# Side-chain replacements in a nanobody against a Flavobacterium DUF3887 protein

A leucine on one of the target's helices lay among three hydrophobic side chains of the starting nanobody, with charged and polar residues close by. The target was a DUF3887 domain-containing protein from an unclassified Flavobacterium, possibly just one domain of it. All structures and changes in binding described here came from computation, and none was measured.

Target sequence: MKTGFLLLFLLTSGLKGFSQSTVHKNAVDVFLLRYNENNFNGIYESFSTKMREAHTKEYYLSFFSRVKQEYGRLTLLELLQYKETASHKTRGEYNGNFESGNLTVRISTDSENRIIGLYFLKGDIFL

Starting nanobody (VHH, 119 residues): QVKLEESGGGLVQAGRSLRLSCAASEHLSSFRLMGWFRQAPGKERESVAVINLDGGIASYADSVKGRFTISRDNAKKTLYLQMNSLKPEDTAVYYCAAQSRRDVGHASWGQGTQVTVSS

Co-folded model of the target and the binder:
């Protein structure tokens, strides 16, 4: 797994944009579209089983609705940090520009392109 | 500016298939994502299938996995949705959507095509 991460980086090196896996980037792009189009059920369906069990579906849908109401659409996600573990779990941290403010958005995925962590931070405070 | 035109909707019996098409006014390389959304009466619009045009990775709603397939033809500037094993619950207006690489905050939408599945 460490070798796979290193080989992917080395084998695809030569230009910018090779630090973030295609699978992780896809999950983030789809999340952004679903968030902006108020498809919060679609975001929930992208969660791993463990995430779905951590809170009720209603909890997650209400949370996204509140973030959307307070901050509006995501207009830009700028990658700040990216990390991939030996088991192909990934974590991306983004500067999120919203219509009505900025939040740090942290998105983690597994090898099956499921979201295994999703956090919105204002400064250092979790929403 | 971007125009998306859906076709292929109609009335179909449960268990049968339909193929939706979405013709775009621009080459598909100008989009980051394209997808199909649907809205049934009294329900919120939901994503059905989304394809990332940089790598072709498709994502599906749980309710359609294994039955629906999203695909594209770059030469024809066309997105497709193959809908197999249709159920009455699939009855909805289906919309094509495209997210521009230059403005990820807003998607372009077609006018929609009605799909009605009778039992």
């Amino acid at each position: 797994m460490k070798t796979g991460f290193l080989l992917l980086f080395l084998l695809t090196s030569g230009l910018k944009g090779f630090s973030q896996s295609t699978v992780h980037k896809n999950a983030v792009d789809v999340f952004l579209l679903r968030y902006n189009e108020n498809n919060f059920n679609g975001i929930y369906e992208s969660f791993s089983t463990k995430m779905r069990e951590a809170h009720t579906k209603e909890y997650y849908l209400s949370f996204f609705s509140r973030v959307k109401q307070e901050y509006g659409r995501l207009t830009l996600l700028e990658l700040l940090q990216y990390k991939e573990t030996a088991s192909h779990k990934t974590r991306g941290e983004y500067n999120g520009n919203f219509e009505s403010g900025n939040l740090t958005v942290r998105i983690s995925t597994d090898s099956e392109n499921r979201i295994i962590g999703l956090y919105f931070l204002k400064g250092d405070i979790f929403l | 500016q971007v125009k998306l035109e859906e076709s292929g909707g109609g009335l179909v019996q449960a268990g049968r298939s339909l193929r939706l098409s979405c013709a775009a006014s621009e080459h598909l390389s100008s989009f980051r994502l394209m997808g199909w959304f649907r809205q049934a009466p009294g329900k919120e619009r939901e994503s059905v299938a989304v394809i990332n045009l940089d790598g072709g990775i498709a994502s599906y709603a749980d309710s359609v996995k294994g039955r629906f397939t999203i695909s594209r033809d770059n030469a024809k500037k066309t997105l497709y949705l193959q809908m197999n094993s249709l159920k009455p619950e699939d009855t909805a207006v289906y919309y094509c959507a495209a997210q521009s690489r230059r403005d990820v905050g807003h998607a372009s939408w077609g006018q929609g095509t009605q799909v009605t599945v009778s039992s």

Numbering is sequential along each chain, with no antibody scheme applied. Each trial made one replacement in the current lead, meaning the best design up to that point, and was compared with it.

## Trial 1: V50W

The binder's Val50, in CDR2, packed against that leucine, target Leu33. Introduced into this binder, V50W was a large setback for predicted binding. No reliable bound structure emerged, perhaps because an indole ring could not fit where a small valine met the helix.

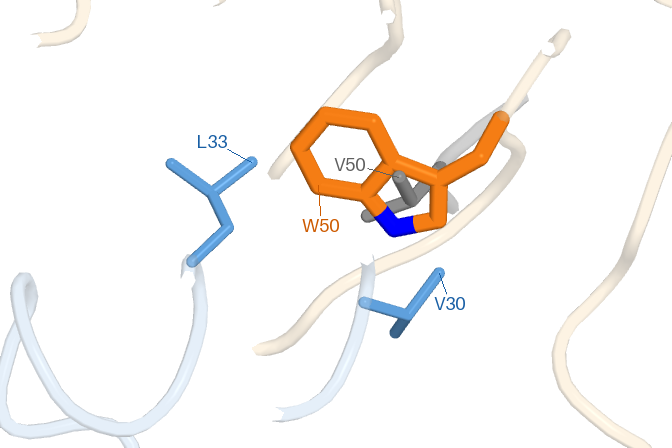
V50W near target Val30 and Leu33, with the old side chain gray, the new one orange and target residues blue. Dashes in these pictures mark polar contacts in a single prediction; the text goes by what most predictions agree on, which may be fewer bonds.

## Trial 2: L33W

The binder had its own Leu33, in CDR1, resting on target Asp29, Val30 and Leu33. With L33W, the binder was predicted to hold the target far less tightly. Its placement became uncertain, and tryptophan was probably too bulky for this spot.

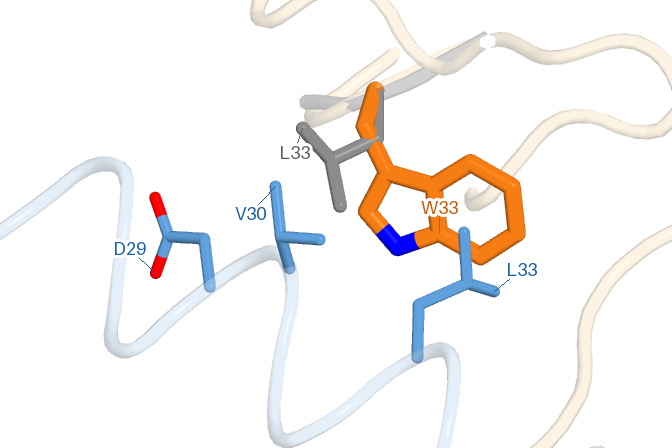
L33W laid onto the earlier design's pose, beside target Asp29, Val30 and Leu33.

## Trial 3: S59Y

Ser59 in the binder's CDR2 only grazed target Asn26, Val30, Arg34 and Asn113. The S59Y variant was dropped, with much worse predicted binding. It could not be positioned with confidence. Light contact with several neighbors may have signaled a narrow gap, too tight for a ring.

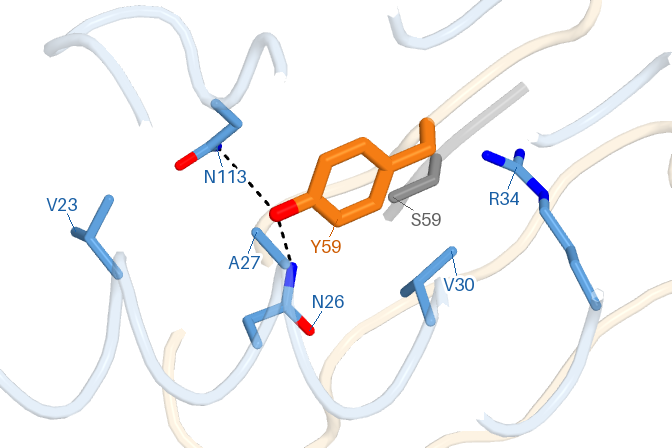
S59Y among target residues including Asn26, Val30, Arg34 and Asn113.

## Trial 4: A107G

The binder's Ala107, in CDR3, lightly touched target Leu33 and Glu37. As for A107G, predicted binding suffered. Glycine kept no consistent contact with the target. Removing the methyl group may have cost a little packing and made the loop more flexible.

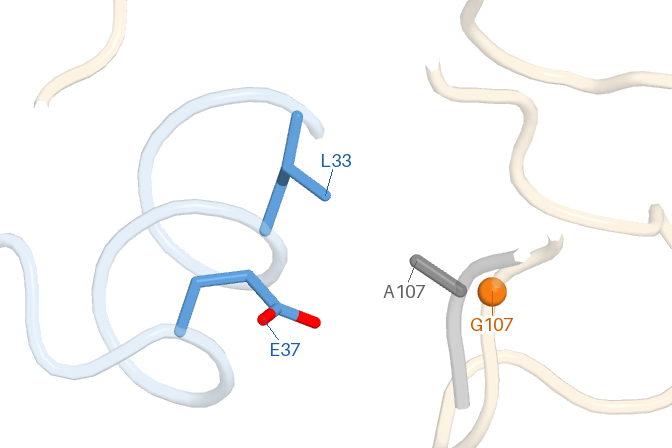
A107G beside target Leu33 and Glu37.

## Trial 5: I57R

Ile57 in the binder's CDR2 lay against target Thr22, Val23 and Asn26. Computed binding after I57R was far weaker. The model gave no trustworthy complex. A long, charged side chain was plausibly a poor substitute for a compact hydrophobic one on this uncharged patch.

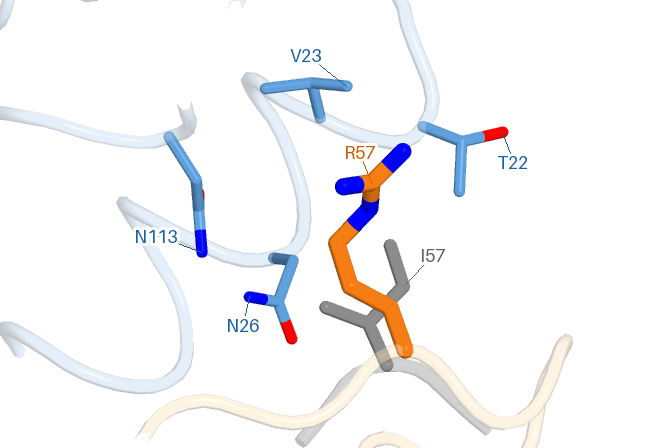
I57R near target Thr22, Val23, Asn26 and Asn113.

## Trial 6: I57A

The same binder isoleucine, covering target Thr22, Val23 and Asn26, was next shortened to alanine. The binder bearing I57A was predicted to engage the target much less tightly than the current lead. Again no dependable pose was found. Together, the two replacements suggested that this position needed nonpolar bulk.

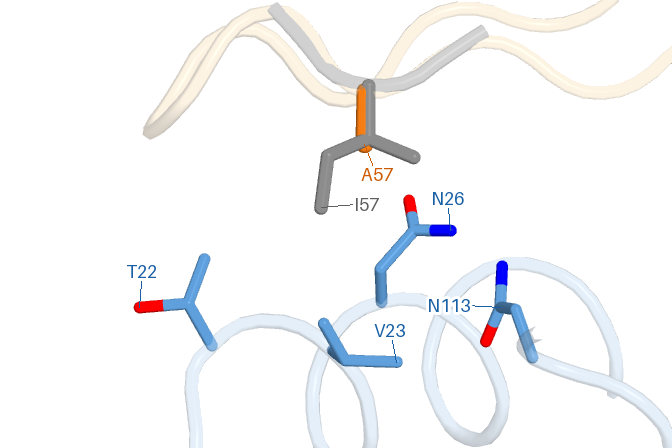
I57A laid onto the earlier design's pose, near target Thr22, Val23, Asn26 and Asn113.

## Trial 7: S59K

This trial returned to the binder's Ser59 and its light contacts with target Asn26, Val30, Arg34 and Asn113. Introducing S59K set predicted binding back severely and left the binding mode unresolved. Crowding would account for both lysine and tyrosine, and lysine may also have been repelled by target Arg34.

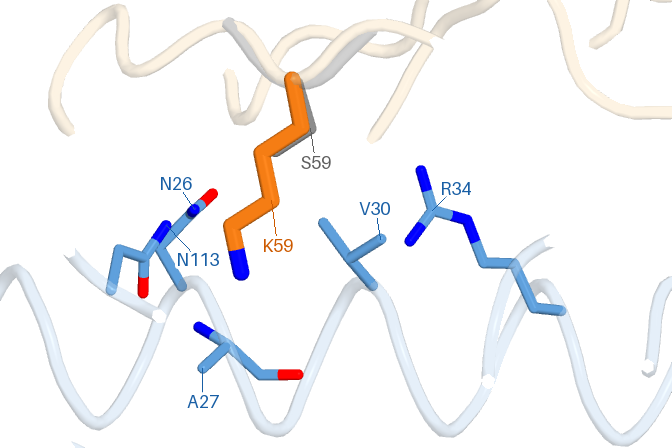
S59K laid onto the earlier design's pose, near target Asn26, Val30, Arg34 and Asn113.

## Trial 8: G105I

The binder's Gly105, in CDR3, made a backbone hydrogen bond to target Arg73. With G105I, the modelled binder appeared to bind about as tightly, so glycine stayed. Isoleucine packed against target Arg73 and Thr75 in place of that bond, while binder His106 gained a hydrogen bond to Arg73. The gains and the loss may have canceled.

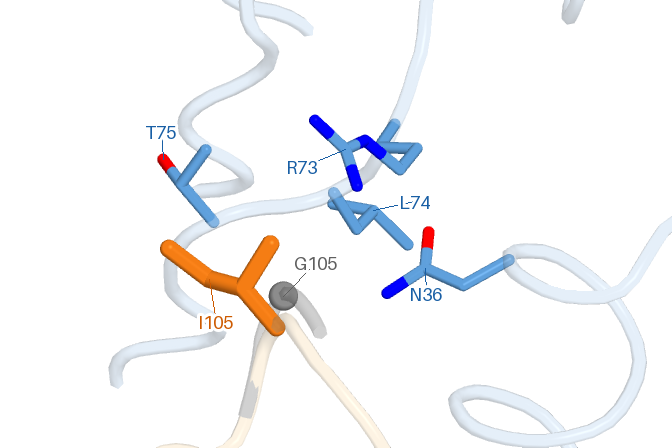
G105I beside target Asn36, Arg73, Leu74 and Thr75.

## Trial 9: N52Y

Asn52 in the binder's CDR2 formed hydrogen bonds with target Asn26 and Asp29. The N52Y variant was predicted to bind far worse and was discarded. No convincing complex remained. Tyrosine probably could not reproduce the close polar fit of a short amide against the helix.

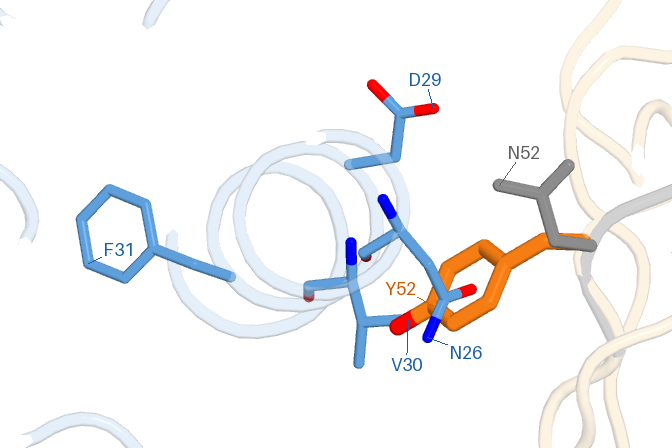
N52Y laid onto the earlier design's pose, near target Asn26, Asp29, Val30 and Phe31.

## Trial 10: L33A

The binder's Leu33, in contact with target Asp29, Val30 and Leu33, was cut back to alanine. In the case of L33A, predicted binding suffered badly, and the binder had no well-defined placement. Where tryptophan had seemed too large, alanine likely left too little hydrophobic surface.

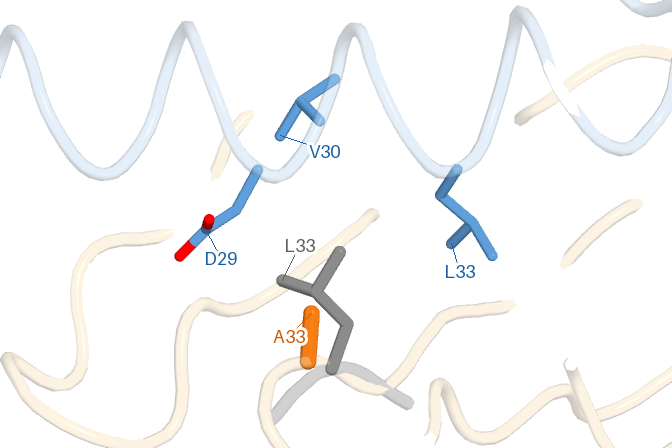
L33A beside target Asp29, Val30 and Leu33.

## Trial 11: V104I

Val104 in the binder's CDR3 packed on target Leu32, and its backbone hydrogen-bonded to target Asn36. Predicted binding after V104I was stronger, and this variant became the current lead. Isoleucine kept both interactions and also reached target Thr75 and Leu76. Its extra carbon apparently filled space between the helix and a neighboring strand while preserving valine's branched shape.

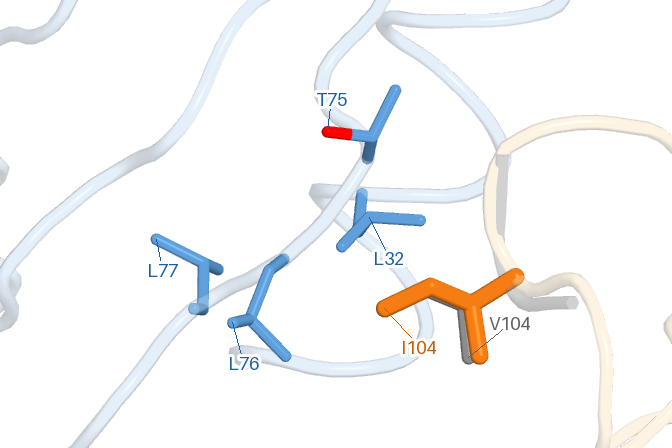
V104I near target Leu32, Thr75, Leu76 and Leu77.

## Trial 12: H106S

The binder's His106, in CDR3, leaned on target Arg73. The binder bearing H106S was expected to engage the target about as tightly as the current lead, and histidine was retained. Serine only brushed Arg73, which suggested that the ring's packing had contributed little.

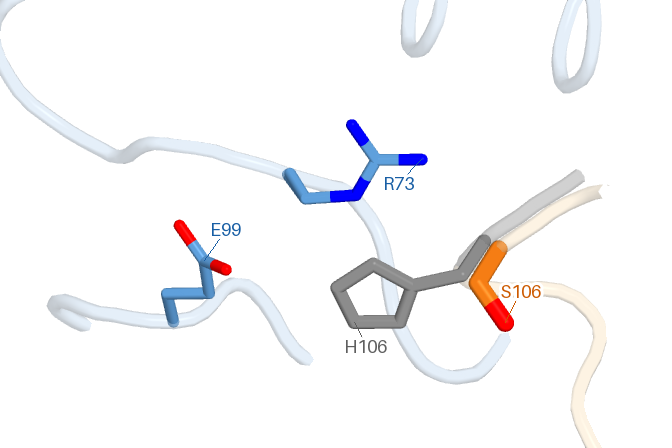
H106S near target Arg73 and Glu99.

## Trial 13: G55S

Gly55 in the binder's CDR2 had no persistent contact with the target. Introduced alongside Ile104, G55S improved predicted binding and was carried forward. Serine made only faint contact with target Thr22, and binder Asn52 lost its hydrogen bonds to target Asn26 and Asp29. The contacts therefore did not explain the gain, though serine may have restrained the loop.

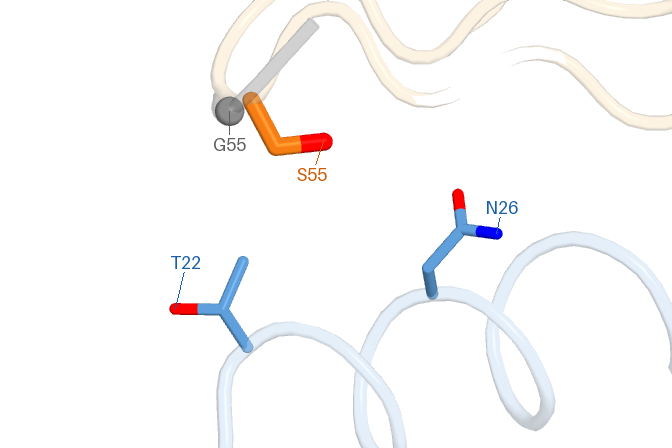
G55S beside target Thr22 and Asn26.

## Trial 14: S55T

The binder's new Ser55, just touching target Thr22, received an extra methyl group. With S55T, the binder was predicted to bind less tightly. Threonine packed on Thr22 and binder Asn52 regained its bond to target Asn26, but binder Ile57 lost its packing on Thr22. The branch may have disturbed the loop, so that more contact at one position came at a neighbor's expense.

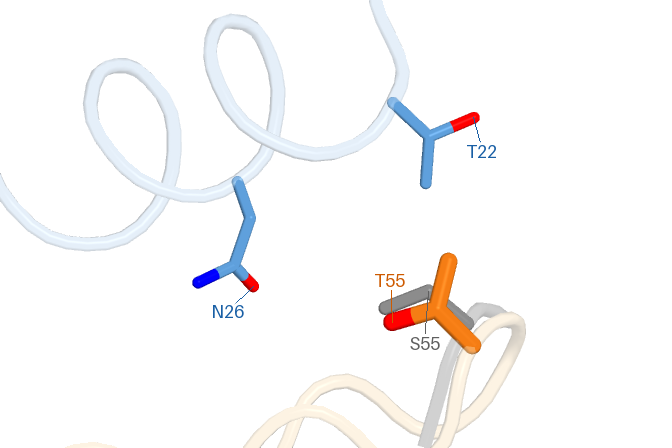
S55T beside target Thr22 and Asn26.

## Trial 15: Q99P

Gln99 in the binder's CDR3 skimmed target Leu32 and Leu33. The Q99P variant was set aside, with far poorer predicted binding. Proline made no lasting target contact, the pose shifted, and binder Asp62 no longer sat close to target Glu45. Even relieving that pairing of like charges did not compensate. Proline's rigid ring and missing backbone NH may have distorted the base of the loop.

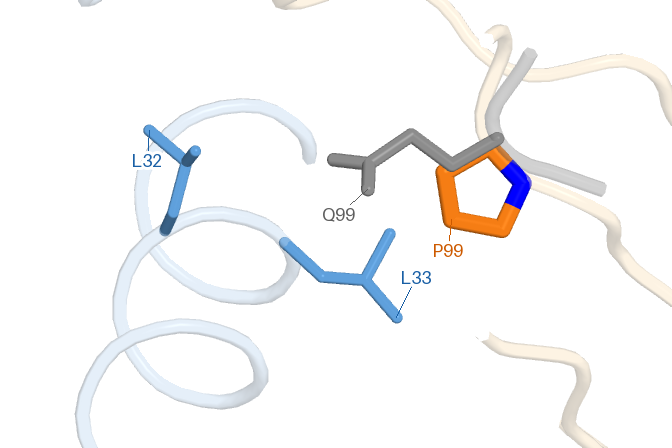
Q99P near target Leu32 and Leu33.

## Trial 16: N52A

In the current lead, the binder's Asn52 made only marginal contact with target Asn26 and Asp29. On replacing it with alanine, predicted binding suffered heavily. Ala52 kept just a light touch on Asn26, a change that seemed too small for the penalty. Given the tyrosine result as well, asparagine may have helped shape CDR2 or supplied a polar fit that neither substitute could.

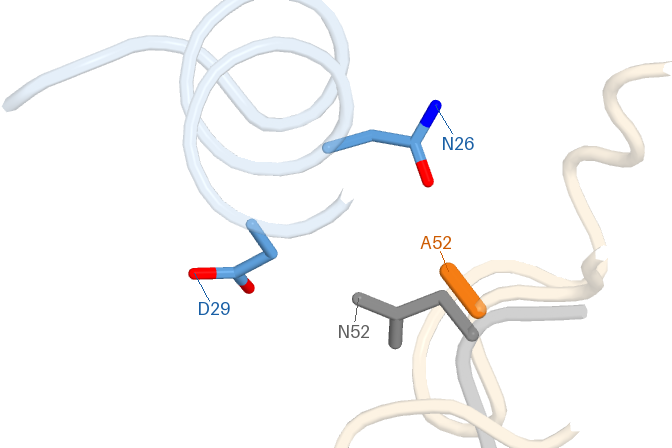
N52A beside target Asn26 and Asp29.

## Trial 17: L33V

The binder's Leu33 still rested on target Asp29, Val30 and Leu33. Modelled binding after L33V was stronger, making this variant the current lead. Valine kept the contacts with target Asp29 and Leu33, while binder Val50 switched from target Leu33 to Val30. Binder Phe37 gained packing on target Asn39, and binder Asn52 recovered its hydrogen bond to target Asp29. Valine probably let these neighbors settle closer while retaining hydrophobic bulk that alanine lacked.

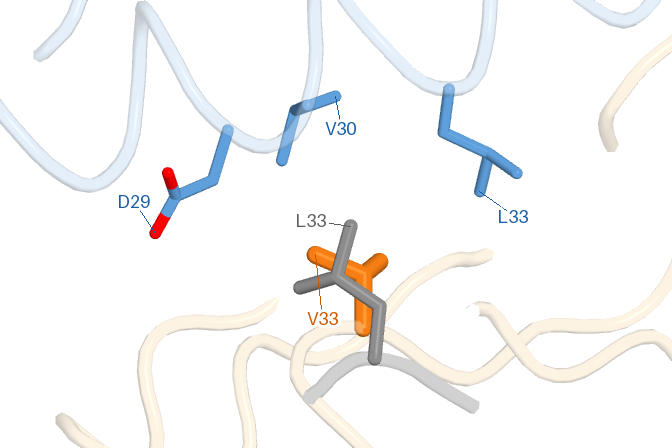
L33V beside target Asp29, Val30 and Leu33.

## Trial 18: Q99K

The binder's Gln99 now lightly touched target Asp29, Leu32 and Leu33. The binder bearing Q99K was predicted to engage the target far less tightly than the current lead. No credible pose was obtained, despite the chance of a salt bridge with Asp29. Burying a charge near two leucines may have been costly. Since proline also fared badly, glutamine may have supported the loop's local structure.

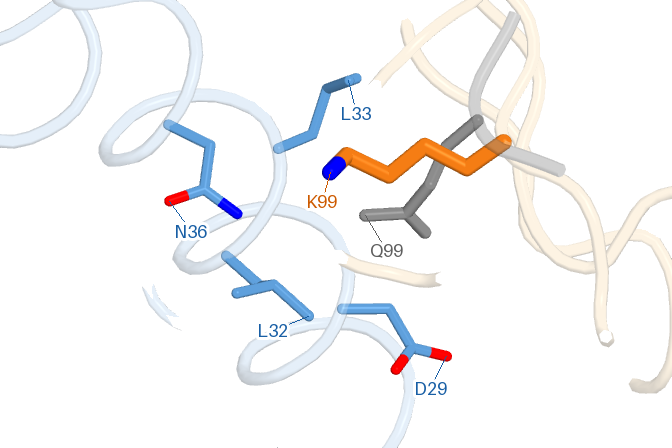
Q99K near target Asp29, Leu32, Leu33 and Asn36.

## The best design

The best design carried V104I, G55S and L33V. Its predicted binding was far better than the starting nanobody's, and its interface was modelled with confidence.

Final sequence: QVKLEESGGGLVQAGRSLRLSCAASEHLSSFRVMGWFRQAPGKERESVAVINLDSGIASYADSVKGRFTISRDNAKKTLYLQMNSLKPEDTAVYYCAAQSRRDIGHASWGQGTQVTVSS

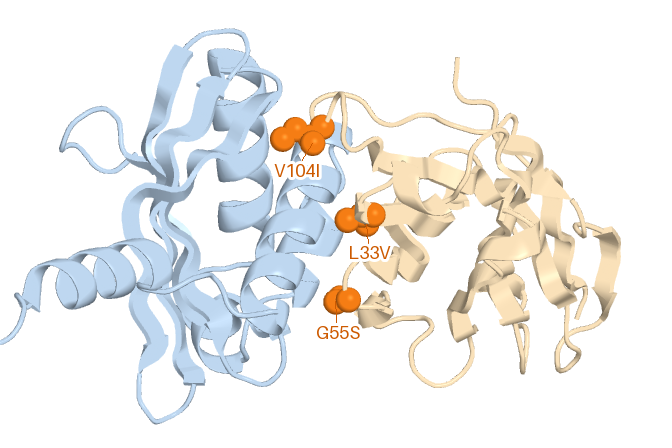
The whole final complex, with the target pale blue, the binder pale orange and side chains that differ from the start as orange spheres.

## What this target wants from a binder

The predictions favored compact hydrophobic side chains along the target helix bearing Asn26, Asp29, Val30, Leu32 and Leu33. On the binder, that meant valine at 33 and 50, isoleucine at 57, and isoleucine at 104 to reach the strand at target Thr75. They also favored serine at binder positions 55 and 59, asparagine at 52 facing target Asp29, glutamine at 99 and alanine at 107. Binder positions 105 and 106, beside target Arg73, each tolerated the one replacement tried.

Other contacts in the final model were never tested by replacement. Binder Arg32 and Asp62 formed salt bridges with target Asp29 and Arg52, respectively. In the binder's framework, Phe37 packed on target Leu33 and Asn39, Ser47 hydrogen-bonded to target Arg34 and Asn39, and Trp109 engaged target Glu37.

On the binder, the predictions disfavored large aromatics at 33, 50, 52 and 59, positive charges at 57, 59 and 99, and alanine at 33, 52 and 57. Threonine at 55, proline at 99 and glycine at 107 were also unfavorable. Every predicted gain came from adding or removing a single side-chain carbon, with or without a hydroxyl, although changes that small could also hurt.